# Nanobody mutants against a Rothia nasimurium ASCH domain-containing protein

Target sequence: MKALLNGQKTATSSLYRHYVESGEDLPGVGQTELVIDSAGQPVCLLETTRVELVEAHDVTDEFVRAEGEGFDSWDEWWRAHRDFWSQGDEGMPVTPKDLVVCQWVKLVAP

Starting nanobody, numbered sequentially rather than by an antibody scheme: EVQLVESGGGLVQAGGSLRLSCAASGSISSKNVMGWYRQAPGKQRVVVASIYGEDSTHYSNSVKGRFTISRDNAKNTVYLQMNSLKPEDTAVYYCWLYQRVLPQYWGQGTQVTVSS

A model of the two together, with the target as the first chain:
Amino acid sequence: MKALLNGQKTATSSLYRHYVESGEDLPGVGQTELVIDSAGQPVCLLETTRVELVEAHDVTDEFVRAEGEGFDSWDEWWRAHRDFWSQGDEGMPVTPKDLVVCQWVKLVAP
Amino acid sequence: EVQLVESGGGLVQAGGSLRLSCAASGSISSKNVMGWYRQAPGKQRVVVASIYGEDSTHYSNSVKGRFTISRDNAKNTVYLQMNSLKPEDTAVYYCWLYQRVLPQYWGQGTQVTVSS
């Protein structure tokens, strides 16, 4: 939340197969999203500026830093995200060949 | 530039089967995702299935076990085998292709109607 508002976080990532499993469409360039807090109050408006679909091992250090989560390298990023995405109980391993949705965003309104 | 042409839609009784095809032409990278979306009247478009490379497939939970996606890389053609069809599967089915960075490419759609 704070990292979005202060400009430290300009990107986010998701596991592609979760989009397919849920049936949700990928984010579109130019799409706006309202960010709300846990109390349901509006925080900010984001616009998607770029979307890439890449294997996890192809995620760059530049993207890792743009996520604004305090990781400085692909290795740190990968361990955290692999562990996070693996919390599902389907028993499917997450590997570096899995597709990741890399989404760049800009703050449009606080 | 990429062009996508869907075929294989039609009217079928519940419990029946259809096979959709989508032929892609143009500048197509070896690392691409092809797949199918569907849109029922008055509803948002939803993902159905996708295939990455030769055999990395993913399915929406609503079609797992009933639909099978496959591809013929020599022809740049993707197929969707739809079995055990239900009226809820009635929609326009769109083929799509994604090559790393947006925008994605889309076909014009093919109608599938499943009667009860």

All structures and binding effects here are computed, not measured.

## Y98W/Q99E/V101R

In the binder's CDR3, Tyr98 hydrogen-bonds to the backbone of target Val51 and Leu53 and rests against Glu52 and Leu53. Binder Val101 touches target Glu52, while Gln99 has no lasting contact. The mutant should bind more avidly than the starting design and becomes the baseline.

Trp98 covers target Leu26, Val51, Glu52 and Leu53. Arg101 forms a salt bridge with target Glu52, touches Val54 and hydrogen-bonds to the Asp58 backbone. Glu99 stays uninvolved. Both hydrophobic burial and charge pairing may help, though their shares are unknown.

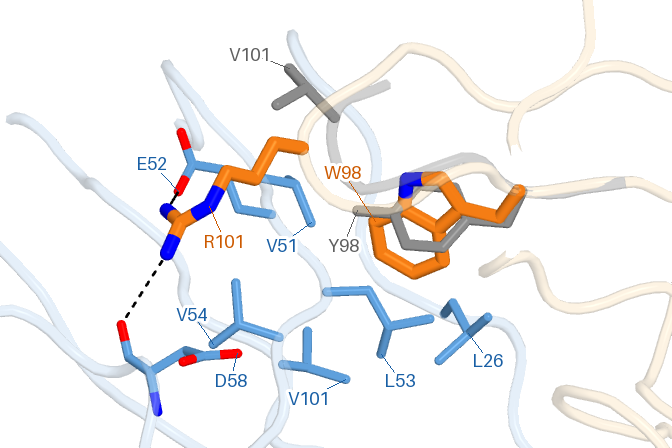
Y98W and V101R near target Leu26, Glu52, Leu53 and Asp58, with old side chains gray, new ones orange and target residues blue. Only one of the repeated predictions is pictured each time, with dashes for its possible hydrogen bonds; the discussion ignores those that don't recur across predictions.

## Y52R

Binder Tyr52, in CDR2, hydrogen-bonds to target Glu55 and lies against Glu55 and Leu99. According to the model, Y52R likely diminishes binding sharply. No reliable pose emerges. Arginine could pair with Glu55, but its charge may sit poorly beside Leu99.

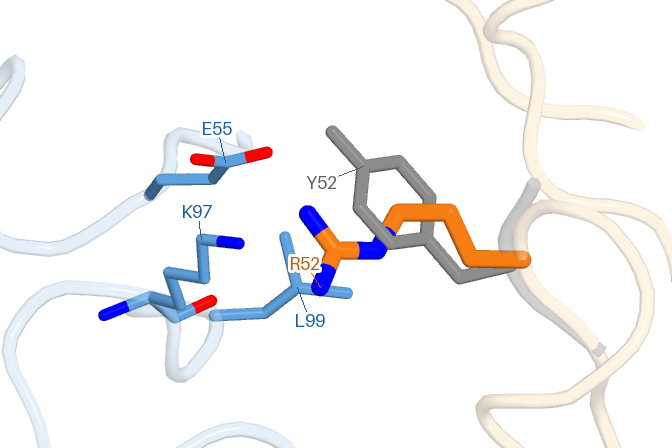
Y52R laid onto the baseline pose, near target Glu55, Lys97 and Leu99.

## Y52E

This mutation puts an acid in place of the same tyrosine, next to target Glu55 and Leu99. It gives a large predicted loss of affinity, again without a dependable pose. Glutamate would plausibly repel Glu55 and cover Leu99 poorly.

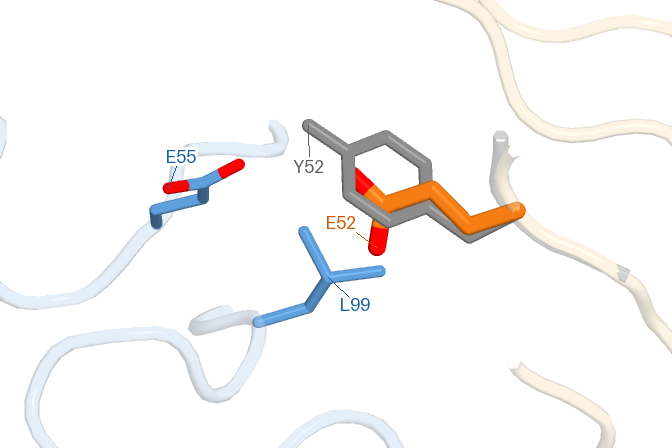
Y52E laid onto the baseline pose, near target Glu55 and Leu99.

## W98Y

Binder Trp98, which spans target Leu26, Val51, Glu52 and Leu53, reverts to tyrosine. With W98Y, the nanobody likely ranks below the baseline as a binder. Tyr98 reaches only Leu26 and Leu53, and binder Trp96 loses target Tyr16. The larger indole ring seems to fill this site better.

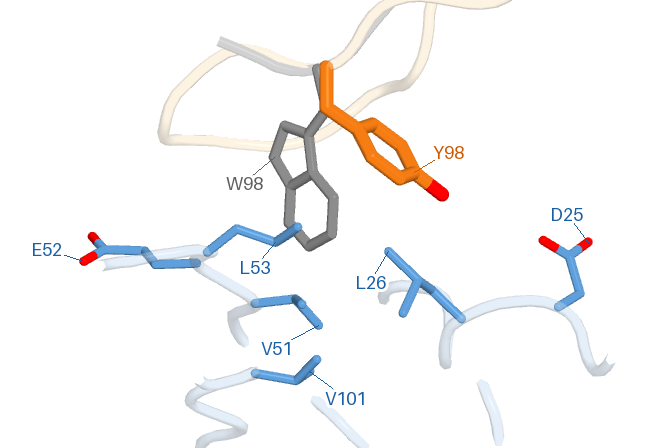
W98Y near target Leu26, Val51, Glu52 and Leu53.

## K31E/Y59F/R100K

Binder Lys31 (CDR1) and Arg100 (CDR3) form salt bridges with target Glu55 and Asp58, respectively. Tyr59 (CDR2) grazes target Val20 and Glu21. The three mutations are predicted to leave binding about unaltered.

Lys100 keeps the Asp58 bridge, and Phe59 remains peripheral. Glu31 puts a like charge near Glu55 at no evident net cost, suggesting that the Lys31 bridge matters little.

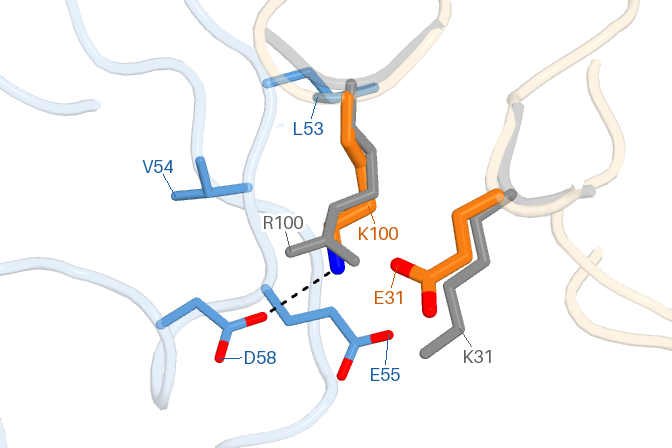
R100K and K31E near target Glu55 and Asp58.

## R100L

Leucine replaces binder Arg100, the partner of target Asp58. The expected consequence is greatly strengthened binding, and R100L joins the baseline.

Leu100 gives up the salt bridge and settles against target Leu53, Val54 and Leu99. Burying this hydrophobic patch is probably worth more than an ion pair that competes with water.

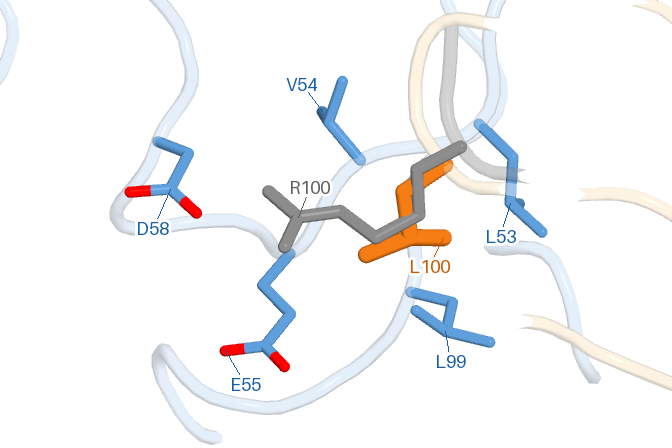
R100L near target Leu53, Val54, Asp58 and Leu99.

## W98R

Arginine replaces binder Trp98 over target Leu26, Val51, Glu52 and Leu53. The mutant should bind less avidly than the baseline. Arg98 hydrogen-bonds to the target's Val51 backbone and touches Leu53, but leaves Leu26 and forms no salt bridge with Glu52. A polar contact apparently cannot replace the ring's broad coverage.

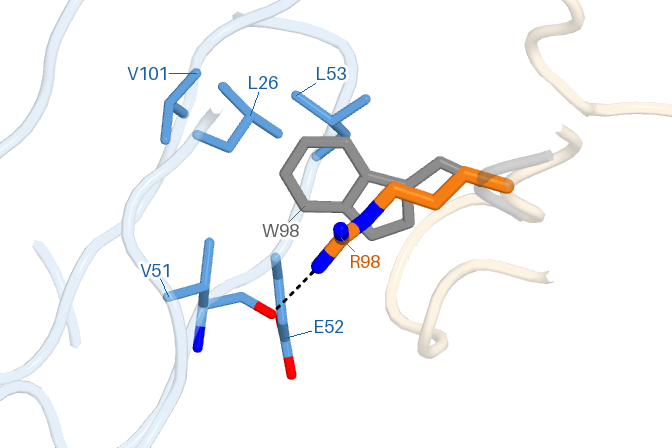
W98R near target Leu26, Val51, Glu52 and Leu53.

## Y52R/Y59R/R101F

Binder Tyr52 contacts target Glu55 and Leu99, and Tyr59 brushes Val20 and Glu21. Arg101 pairs with target Glu52, touches Val54 and hydrogen-bonds to the backbone of Leu53 and Asp58. The model says this combination likely diminishes binding severely.

There is no trustworthy pose. Phenylalanine cannot keep the Glu52 bridge, but Y52R alone has a similar effect, so the other mutations cannot be judged.

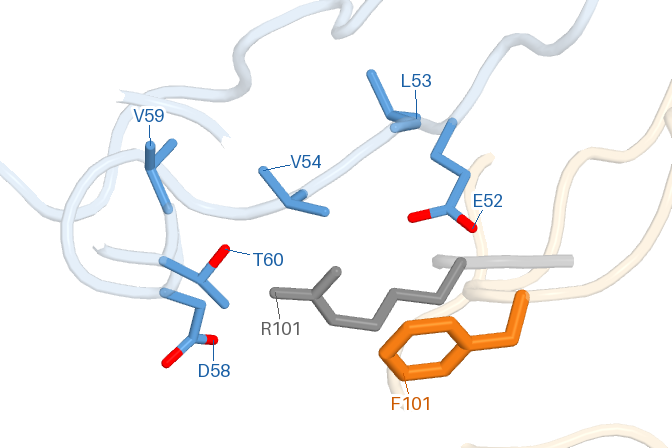
R101F laid onto the baseline pose, near target Glu52, Val54 and Asp58.

## V33L/S56R/L102G

Binder Val33 (CDR1) touches target Leu53, while Ser56 (CDR2) and Leu102 (CDR3) have no persistent contacts in the baseline. The mutant shows a predicted affinity gain and becomes the new baseline.

Leu33 reaches target Tyr16 as well as Leu53. Arg56 lies along target Lys97 and hydrogen-bonds to its backbone, and Gly102 makes no stable contact. The longer side chains at 33 and 56 may explain the gain, but neither is tested alone.

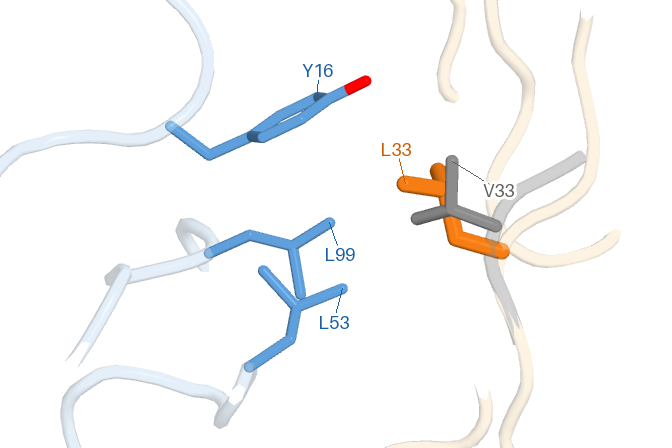
V33L near target Tyr16, Leu53 and Leu99.

## W98K

Binder Trp98 now touches target Val101 along with Leu26, Val51, Glu52 and Leu53. With lysine there, the nanobody likely ranks below the baseline as a binder. Lys98 only skims Leu53, and binder Trp96 loses target Tyr16 and Leu26. A slender, charged chain probably leaves this mostly nonpolar site underfilled.

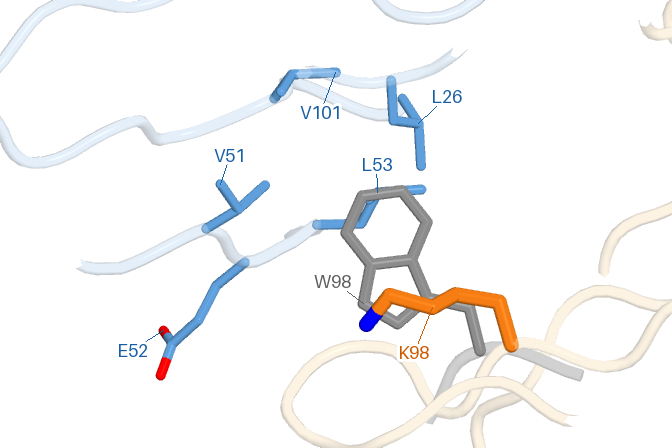
W98K near target Leu26, Val51, Leu53 and Val101.

## S50L/Y52F/W98I

Binder Ser50 (CDR2) and Tyr52 hydrogen-bond to target Tyr16 and Glu55, respectively, and Trp98 covers the site around Leu26 and Leu53. These mutations produce much weaker predicted binding, and the model cannot place the binder with confidence. Both hydroxyls and the indole disappear together, so no single cause can be assigned.

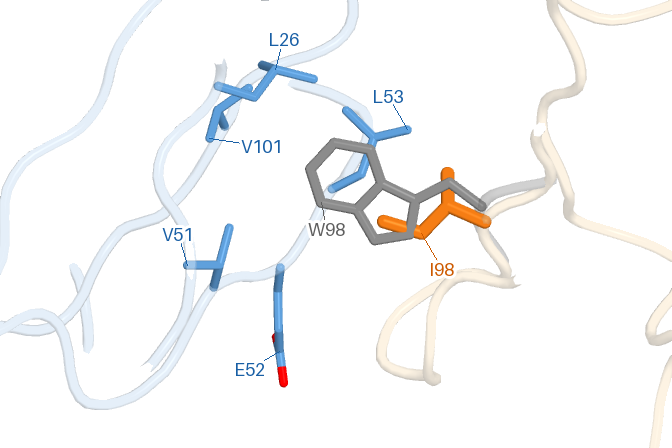
W98I laid onto the baseline pose, near target Leu26, Val51 and Leu53.

## L33Y

Tyrosine replaces binder Leu33, which sits against target Tyr16 and Leu53. The predicted consequence is greatly weakened binding.

Tyr33 keeps both contacts and adds target Leu99. However, binder Tyr52 loses its packing against Glu55 and Leu99, and Lys31 loses its salt bridge. The bulky ring appears to crowd its neighbors out of place.

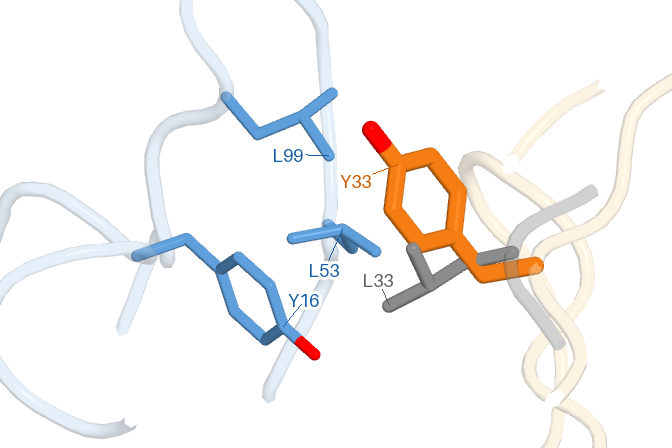
L33Y near target Tyr16, Leu53 and Leu99.

## K31R/L33Y/S50T

Binder Lys31 pairs with target Glu55, Leu33 touches Tyr16 and Leu53, and Ser50 hydrogen-bonds to Tyr16. The mutant should bind far less avidly than the baseline. It yields no convincing pose. L33Y could account for this by itself, and the two conservative mutations do not rescue it.

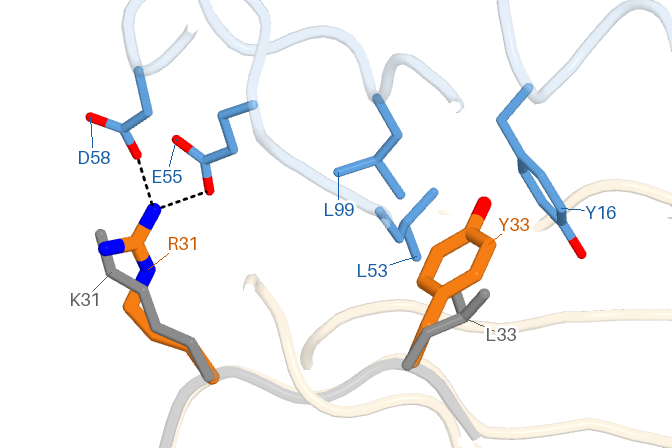
L33Y and K31R near target Tyr16, Leu53, Glu55 and Asp58.

## Y52M

Methionine replaces binder Tyr52 at target Glu55 and Leu99. In the model, Y52M likely has little effect on binding, and the baseline is kept.

Met52 loses Glu55 but stays against Leu99, which binder Leu33 now also touches. Uncharged cover for Leu99 may therefore matter more than the hydrogen bond.

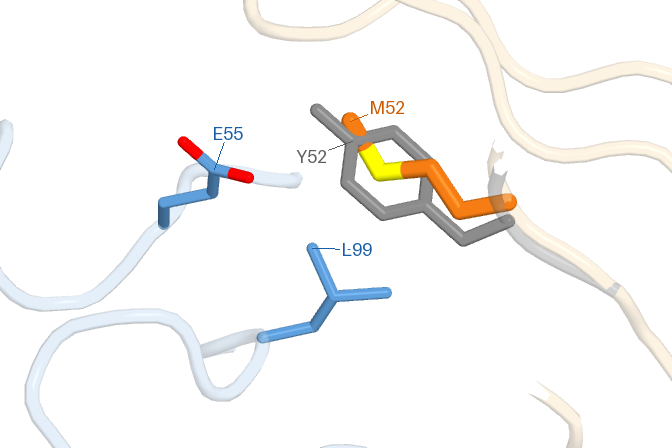
Y52M near target Glu55 and Leu99.

## K31I/Y52R/Y59N

Binder Lys31 and Tyr52 both engage target Glu55, Tyr52 also covers Leu99, and Tyr59 lies at the edge of Val20 and Glu21. The result is a predicted loss of affinity.

Ile31 has no lasting contact, and Asn59 stays marginal. Arg52 forms a salt bridge with Glu55 and touches Leu99, while binder Leu100 loses target Val54. The new bridge seems not to repay the losses, though the mutations cannot be separated.

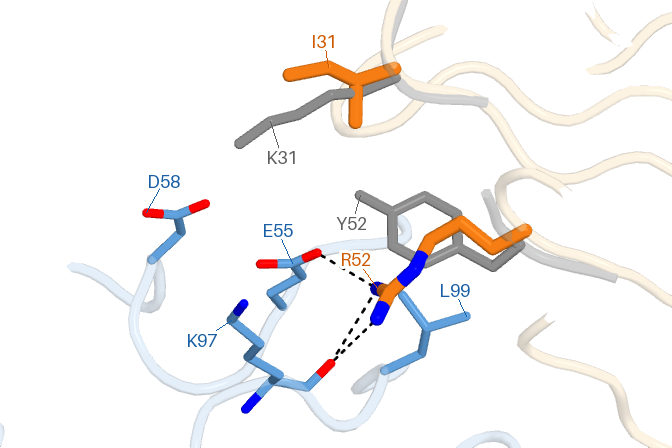
Y52R and K31I near target Glu55, Asp58 and Leu99.

## L33I/R56Q/L100I

Binder Leu33 touches target Tyr16 and Leu53, Arg56 engages Lys97, and Leu100 covers Leu53, Val54 and Leu99. The mutant likely ranks alongside the baseline as a binder and is not carried forward.

Ile33 keeps both partners, Gln56 retains the hydrogen bond to the Lys97 backbone, and Ile100 still covers Leu53 and Val54. Similar shape and hydrogen bonding appear to suffice.

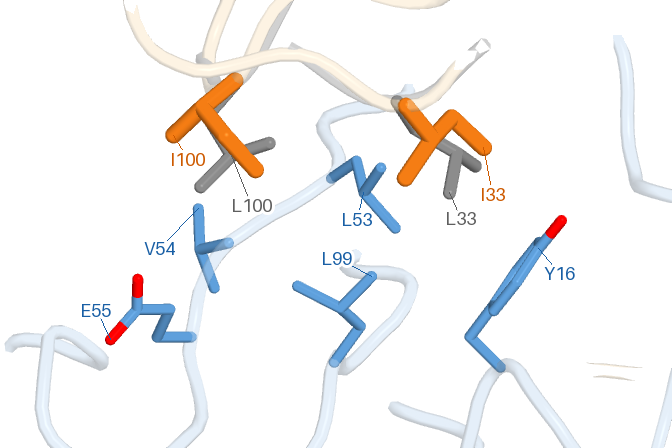
L100I and L33I near target Tyr16, Leu53, Val54 and Leu99.

## Final design

The best design carries V33L/S56R/Y98W/Q99E/R100L/V101R/L102G. It has a confidently modelled interface and is predicted to bind far better than the starting nanobody.

Final sequence: EVQLVESGGGLVQAGGSLRLSCAASGSISSKNLMGWYRQAPGKQRVVVASIYGEDRTHYSNSVKGRFTISRDNAKNTVYLQMNSLKPEDTAVYYCWLWELRGPQYWGQGTQVTVSS

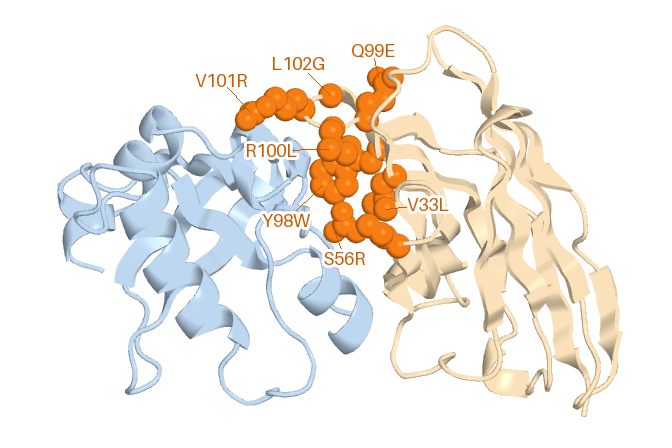
The final complex, with the target pale blue, the binder pale orange and side chains that differ from the start as orange spheres.

## What this target wants from a binder

The predictions favor hydrophobic coverage around the target's Leu53 strand. Binder position 98 does best with tryptophan, which extends to target Leu26. Position 100 prefers leucine, or possibly isoleucine, against target Leu53 and Val54. Position 33 suits a medium-sized aliphatic side chain, and position 52 suits tyrosine or methionine against target Leu99.

Polar contacts surround this core: binder Arg101 with target Glu52, Ser50 with Tyr16, and Arg56 or Gln56 with the Lys97 backbone. None is tested in isolation, and the Lys31 salt bridge looks dispensable.

The predictions disfavor charged side chains at binder positions 52 and 98, a smaller ring at 98 and tyrosine at 33. Although this face of the target is rich in acids, they do not support trading hydrophobic packing for a salt bridge.